A nanobody against a putative Zn-binding type VI secretion protein from Yersiniaceae

The nanobody covered a surface of strands and adjoining loops on this Yersiniaceae protein, rich in valine, threonine and glycine. Nothing was measured in a lab: the structures were predicted, and each effect was judged from the computed interface.

Target: MTKPIIVLGDKTDHGGVVTTACSGFKSQGSLVACEGDTVVCPQHGTTVIIGHAQGFSVGGKNVAREGDQTSCGARLIARHYSLSSGR

Starting nanobody: QVKLEESGGGLVQAGGSLRLSCAASGSVSSLNVVGWFRQAPGKEREFVADINLSRGLTYYADSVKGRFTIYRDNYKNTVYLQMNSLKPEDTAVYYCNAFSLRARKNYWGQGTQVTVSS

Computed backbone of the complex, before any changes:
């Protein structure tokens, strides 16, 4: 099962939000976030996406997917479920 | 290493404006992102806005988008938060945060009080 990809503005389970999407690629009008992009956390300040996505890269960077972690241990939450391979 | 000093807070009536400043000193060339968080009494700290220093890209929390503007002055190592159309719910202590990827560190200012009266 392929998890949804993460885009600029997606949230975390710490109440954080993805603030950069430096890949430059868009999916359905939203900028795709990758490993190394920033996520601000109310509790921990500025963090980075440190998980790795299985399956593909864009612009030479691994795409972030729902459930990937940040450097403070938060888990990313996707809002664009149409990007998943779910049935 | 890096020290952050906030200024510009105060008391203002609803609909008014304030500009916060965050002056950075020390090893400032290592900073990647500078931004603002705020904490109202009895509430969790929340993100307000940040700016990526290498490209000038900005991001805003939905609650402040269109009213607040973050920008930098590279000559002064200072990031500003222009706050317009202030509302009572903007009342909080505002904290500057700077992040260095190389040092893997967040730096925090002391906080500056913003109070918006109705």
């Amino acid at each position: 099962m392929t998890k949804p990809i993460i885009v600029l503005g997606d949230k975390t389970d710490h109440g954080g939000v993805v603030t950069t999407a430096c890949s430059g690629f868009k999916s359905q009008g939203s900028l795709v976030a990758c490993e190394g992009d920033t996520v601000v956390c109310p509790q921990h300040g500025t963090t980075v996406i440190i998980g790795h996505a299985q399956g593909f890269s864009v612009g030479g960077k691994n795409v972030a997917r729902e459930g990937d972690q940040t450097s403070c241990g938060a888990r990313l939450i996707a809002r664009h479920y149409s990007l998943s391979s779910g049935r | 290493q890096v020290k952050l000093e906030e200024s510009g807070g105060g008391l203002v009536q609803a609909g008014g404006s304030l500009r916060l400043s965050c002056a950075a000193s020390g090893s400032v060339s290592s900073l990647n992102v500078v931004g603002w968080f705020r904490q109202a009494p009895g509430k969790e700290r929340e993100f307000v806005a940040d700016i990526n220093l290498s490209r000038g890209l900005t991001y805003y929390a939905d609650s402040v988008k269109g009213r607040f503007t973050i920008y930098r002055d590279n000559y002064k190592n200072t990031v500003y938060l222009q706050m317009n159309s202030l509302k009572p719910e903007d009342t909080a202590v505002y904290y500057c945060n700077a992040f260095s990827l190389r040092a893997r560190k967040n730096y925090w200012g002391q906080g500056t009080q913003v109070t918006v009266s109705s």

Numbering runs sequentially along each chain, and residues belong to the nanobody unless assigned to the target. At the start, framework residues F37, F47 and W108 together covered target T19, V40, P42 and G45, while R45 hydrogen-bonded to the backbone of target P42. Y59 in CDR2 lay on target L8, V17 and T19. N97, F99 and N106 in CDR3 gathered around target T46. Each variant was made from, and compared with, the best design so far, called the parent.

1. With Y59→F, N97→W and F99→L, predicted affinity decreased sharply. The swaps removed the hydroxyl of Y59, replaced a hydrogen-bond partner of target T46 with a bulky indole, and took the aromatic ring off target T46 and V48. The variant could not be placed reliably, so its new contacts were unknown.

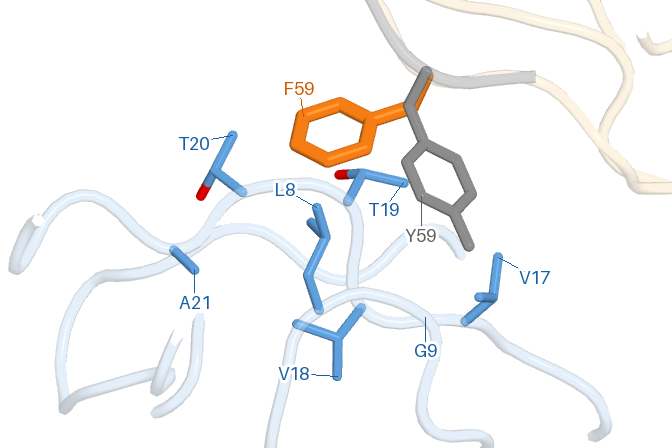
Y59→F overlaid on the parent's pose near target L8, V17 and T19, with the old side chain gray, the new one orange and the target blue. Only one of the repeated predictions is pictured each time, with dashes for its possible hydrogen bonds; only those that persist from model to model count as bonds in the text.

2. The variant carrying Y59→K, N97→H and N106→S was predicted to bind far worse. No dependable complex emerged. Lysine may have suited the largely nonpolar patch at target L8 and V17 poorly, and both asparagines that had hydrogen-bonded to target T46 were gone.

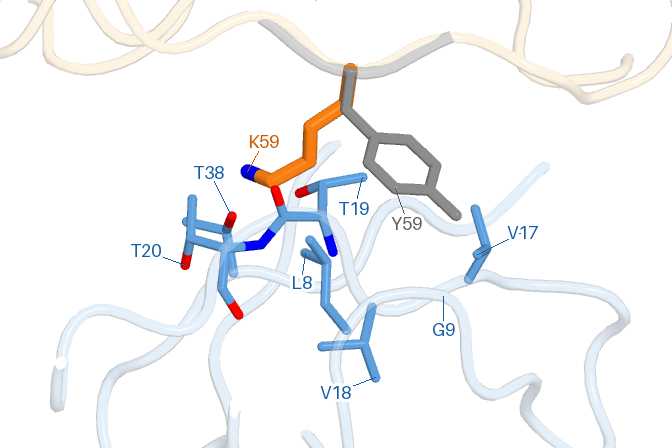
Y59→K overlaid on the parent's pose near target L8, V17 and T19.

3. N97→L with L101→A, both in CDR3, underperformed heavily in silico. Leucine's side chain could not reproduce the hydrogen bond from N97 to target T46, whereas L101 had only grazed target V48. The polar loss seemed the likelier cause, though there was no trustworthy pose to check.

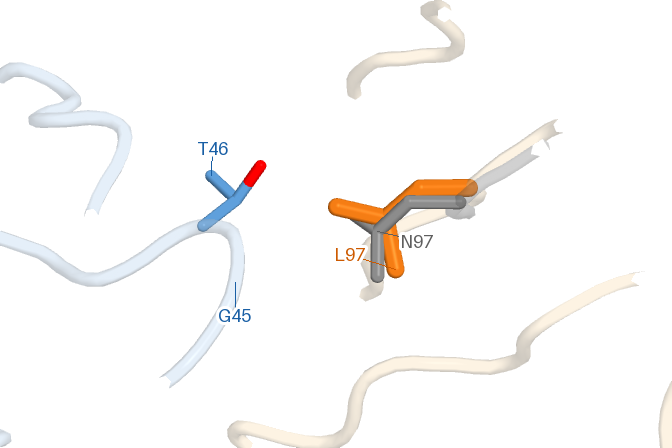
N97→L beside target G45 and T46.

4. N52→H and N106→T brought a large decrease in predicted affinity. N52 in CDR2 had made no stable contact, but N106 had rested on target G45 and T46 and bonded to the latter's backbone. Shorter, branched threonine may have lacked the reach, although the variant's placement was uncertain.

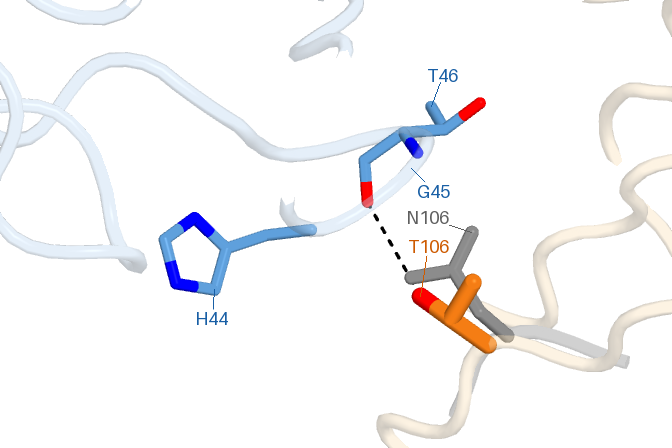
N106→T beside target H44, G45 and T46.

5. G56→D with L101→A outperformed the parent in silico, and both swaps were carried forward. Position 56 in CDR2 had no lasting contact before or after, and alanine gave up a faint touch on target V48, so contacts did not explain the gain. The tolerance of A101 here pointed to N97→L as the problem in variant 3.

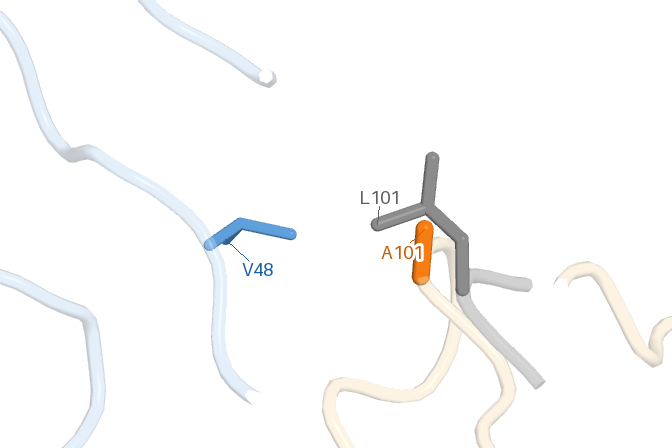
L101→A near target V48.

6. Three CDR2 swaps, D50→L, R55→L and Y59→V, gave a variant predicted to bind much worse. L50 gained packing against target T38 and T46, and L55 against target C22, but V59 kept only target T19, leaving L8 and V17. R45 also lost its bond to target P42. The added hydrophobic contacts apparently could not offset such losses.

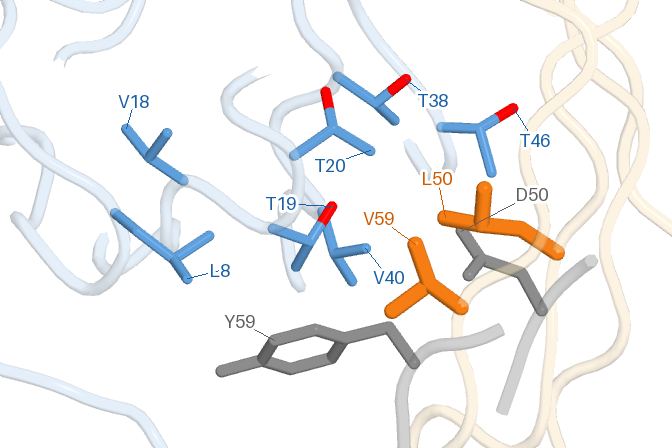
Y59→V and D50→L among target L8, T19, T38 and T46.

7. Predicted affinity decreased steeply with V33→R, Y59→F and F99→L. R33 in CDR1 leaned on target T38, and L99 still met target T46 and V48, but F59 retained only target T19. In the framework, F37 lost target V40 and R45 lost its backbone bond. The tyrosine hydroxyl may have helped seat the ring, though its role was not isolated.

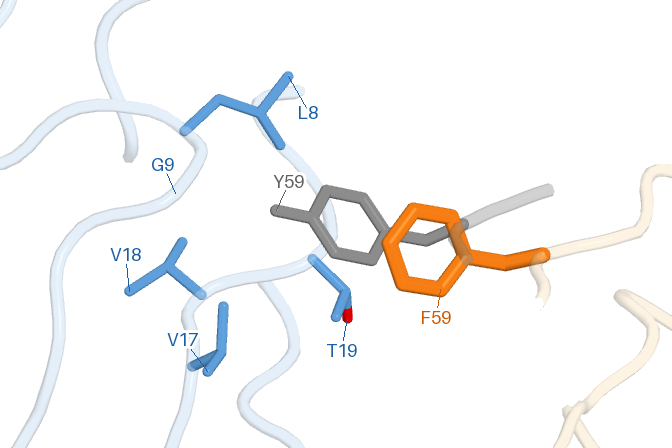
Y59→F near target L8, V17 and T19.

8. Together, V33→G, F99→W and R104→Q underperformed severely in silico. In the parent, F99 and its CDR3 neighbor R104 had both lain against target V48, while V33 had skimmed target T38 and T46. Tryptophan may have crowded this spot, or glycine loosened CDR1, but no reliable structure settled the question.

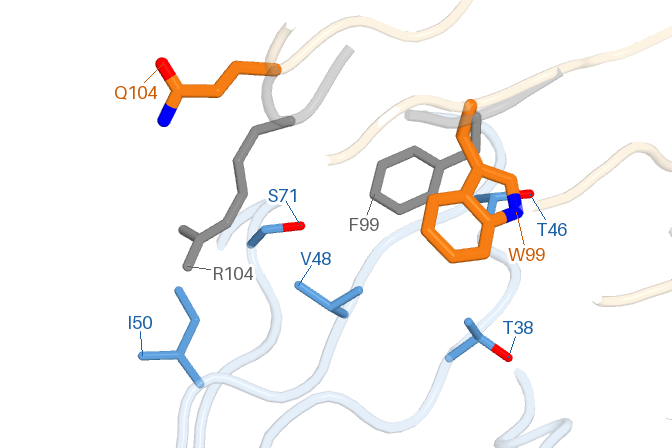
F99→W and R104→Q overlaid on the parent's pose near target T46, V48 and S71.

9. After D50→Y, R104→L and N106→L, the nanobody was predicted to bind far worse. Its position on the target was unresolved. Leucine lacked the amide of N106, which had bonded to the backbone of target H44 and T46, and tyrosine added considerable bulk near target T19 and V40. Either could have contributed.

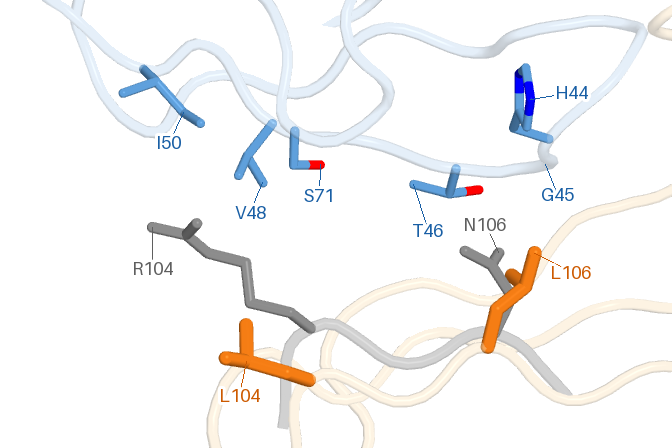
N106→L and R104→L overlaid on the parent's pose near target H44, T46 and V48.

10. D50→N, Y59→D and N106→A greatly decreased predicted affinity. A short carboxylate replaced the ring covering target L8, V17 and T19, and alanine offered no side-chain hydrogen bonds to target H44 or T46. Disturbing both patches at once might explain why no convincing complex was found.

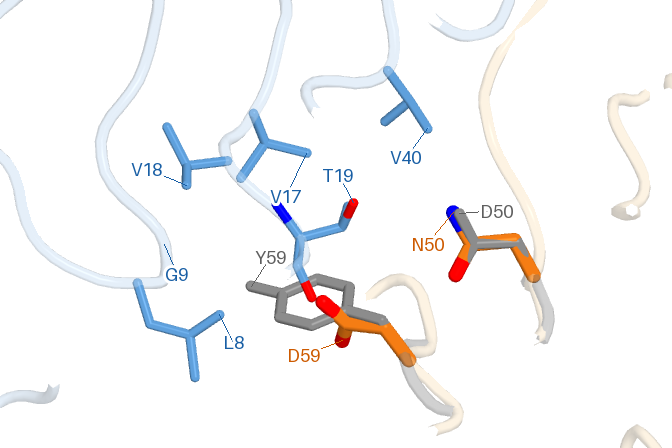
Y59→D and D50→N overlaid on the parent's pose near target L8, T19 and V40.

11. The variant with N32→D in CDR1 and A103→R in CDR3 was predicted to bind better and became the parent. Neither position touched the target consistently, before or after. An effect on loop shape or charge distribution was possible, but the contacts gave no explanation.

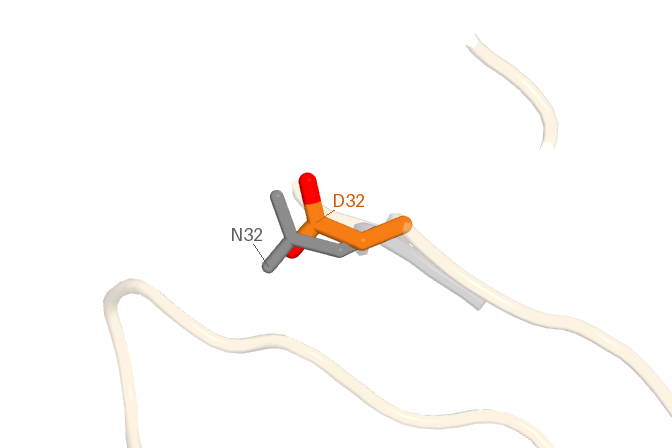
N32→D, with no target residue near enough to be drawn.

12. Y59→L paired with N106→Y underperformed in silico by a wide margin. Leucine kept hydrophobic character for target L8 and V17 but lacked a flat ring, while tyrosine put a large ring where a small amide had met target G45 and T46. Shape may have mattered at either site; the new contacts could not be established.

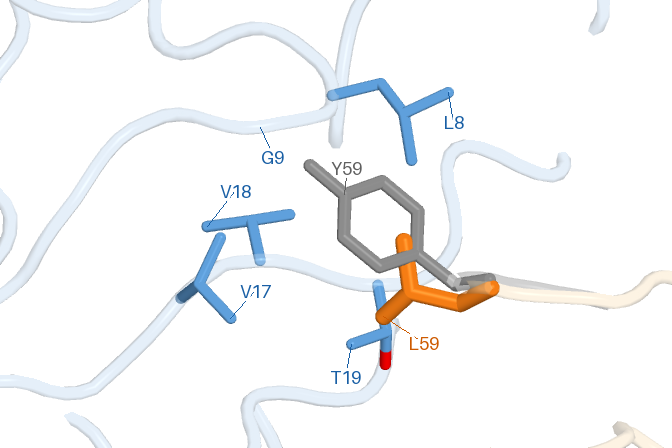
Y59→L overlaid on the parent's pose near target L8, V17 and T19.

13. With L57→T, S100→V and R104→L, predicted affinity increased, and all three swaps were kept. Where R104 had only brushed the target, L104 settled against target V48 and S71, plausibly a better match for the nonpolar valine. Position 57 in CDR2 shifted its light touch from target C22 to T20, and position 100 in CDR3 remained without a stable contact. The unchanged R55 gained packing on target T20 and a salt bridge to target D37. No swap could be credited alone, but L104 now looked a less likely culprit in variant 9.

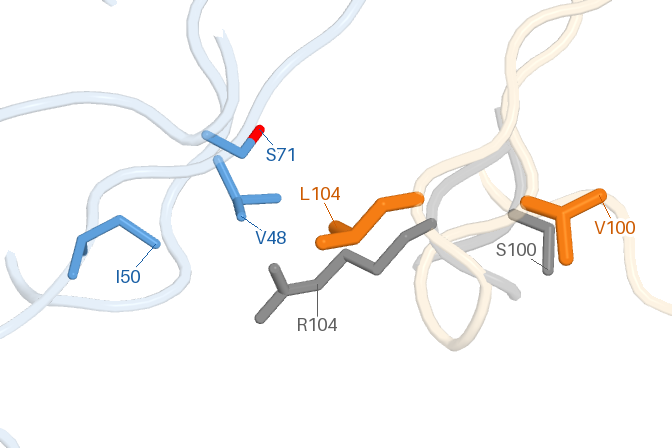
R104→L and S100→V with target V48, I50 and S71.

14. N52→S and N97→V gave a variant predicted to bind worse. Position 52 stayed marginal near target T20, while V97 lost the hydrogen bond to target T46 and made no lasting contact. That loss probably outweighed new contacts from D50 to target T19 and from F37 to target C41.

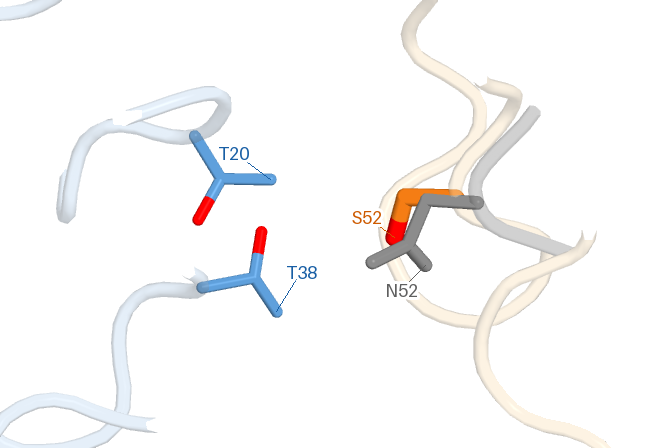
N52→S near target T20 and T38.

15. The combination of V33→I, Y59→G and N97→E strongly underperformed in silico. E97 hydrogen-bonded to target T46, including its backbone, but I33 sat more loosely there than valine had. G59 gave up all packing on target L8, G9, V17 and T19, and R55 lost its salt bridge. The CDR2 losses seemed to dominate.

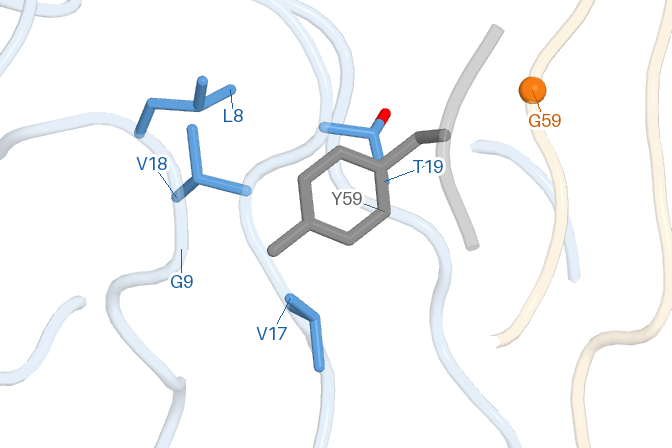
Y59→G near target L8, G9, V17 and T19.

16. A large decrease in predicted affinity followed R55→Y and F99→H. R55 had hydrogen-bonded to target T20 and paired with target D37, despite the nearby positive charge of target K61. Neutral Y55 kept only the packing on target C22. The more polar H99 held target T46 but lost V48, so either swap could have been costly.

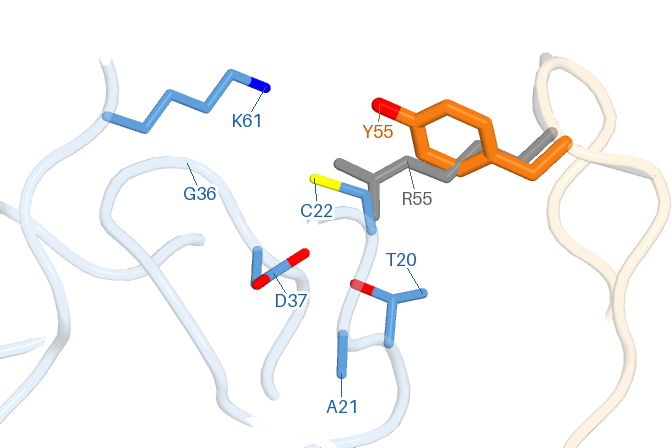
R55→Y among target T20, C22, D37 and K61.

17. L53→F and T57→S, both in CDR2, left predicted affinity about level, and the parent was retained. Position 53 made no persistent contact with either side chain, and serine grazed target T20 just as threonine had.

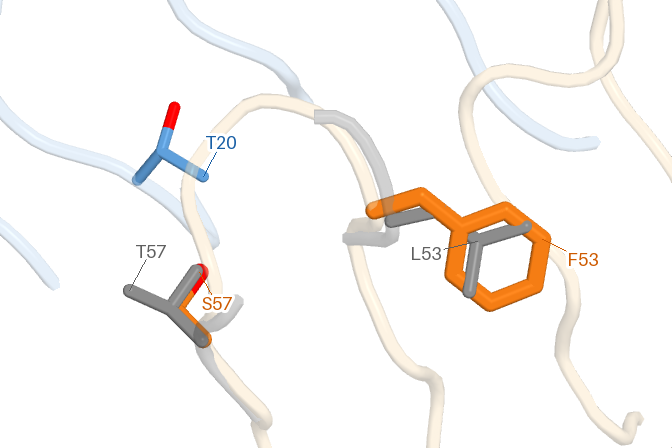
T57→S and L53→F with target T20.

18. With F99→Q and N106→H, the nanobody was predicted to bind much worse. It adopted a different pose, in which Q99 bonded to the backbone of target T46 but no longer packed against target V48. H106 kept none of the contacts with target H44, G45 and T46. The new hydrogen bond appeared a poor trade for the old arrangement.

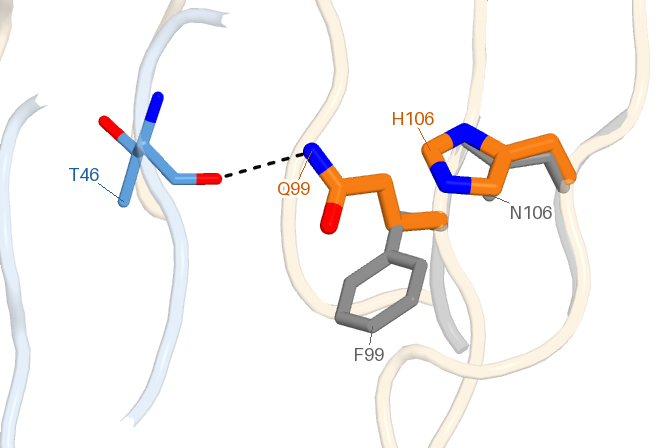
F99→Q and N106→H near target T46, with the parent overlaid on the new pose.

19. L31→I, L53→F and T57→S performed on a par with the parent in silico and were not kept. Position 31 in CDR1 and position 53 stayed clear of regular contact, and S57 still skimmed target T20. R55 gained a backbone bond to target G36 and no longer sat close to target K61, without evident benefit.

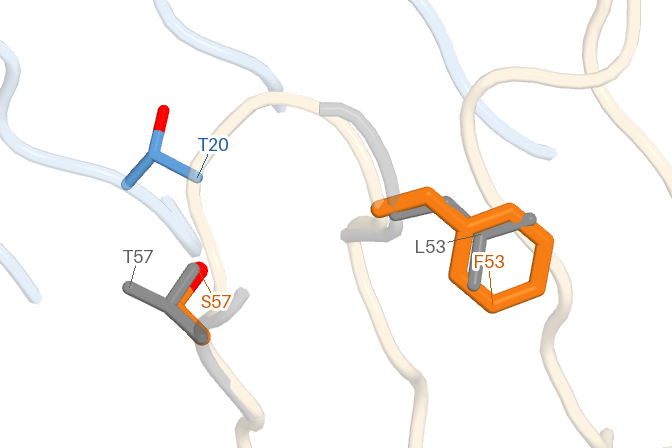
T57→S and L53→F shown with target T20.

Variant 13 was the best overall, carrying N32→D, G56→D, L57→T, S100→V, L101→A, A103→R and R104→L. It was predicted to bind far better than the starting nanobody, with a confidently modelled interface.

Final nanobody: QVKLEESGGGLVQAGGSLRLSCAASGSVSSLDVVGWFRQAPGKEREFVADINLSRDTTYYADSVKGRFTIYRDNYKNTVYLQMNSLKPEDTAVYYCNAFVARRLKNYWGQGTQVTVSS

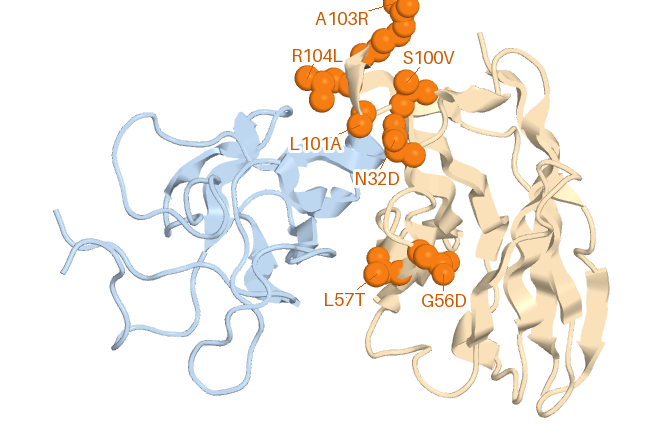
The final complex, with the target pale blue, the nanobody pale orange and side chains that differ from the start as orange spheres.

The predictions favored tyrosine at 59, spread over target L8, G9, V17 and T19, and a mixed polar and aromatic grip around target T46: small amides at 97 and 106 for hydrogen bonds, and phenylalanine at 99 reaching target V48. Every variant that altered one of these positions was predicted to bind worse, though none was changed alone. Framework F37, R45, F47 and W108 supported the interface around target V40, P42 and G45 and were never swapped.

At the edges, the predictions favored arginine at 55 facing target D37 and, as part of a combined change, leucine at 104 against target V48. They tolerated changes at peripheral positions such as 32, 53, 56, 57 and 103. They argued against shrinking or charging position 59, replacing the ring at 99, or trading the asparagines at 97 and 106 for bulky or nonpolar side chains.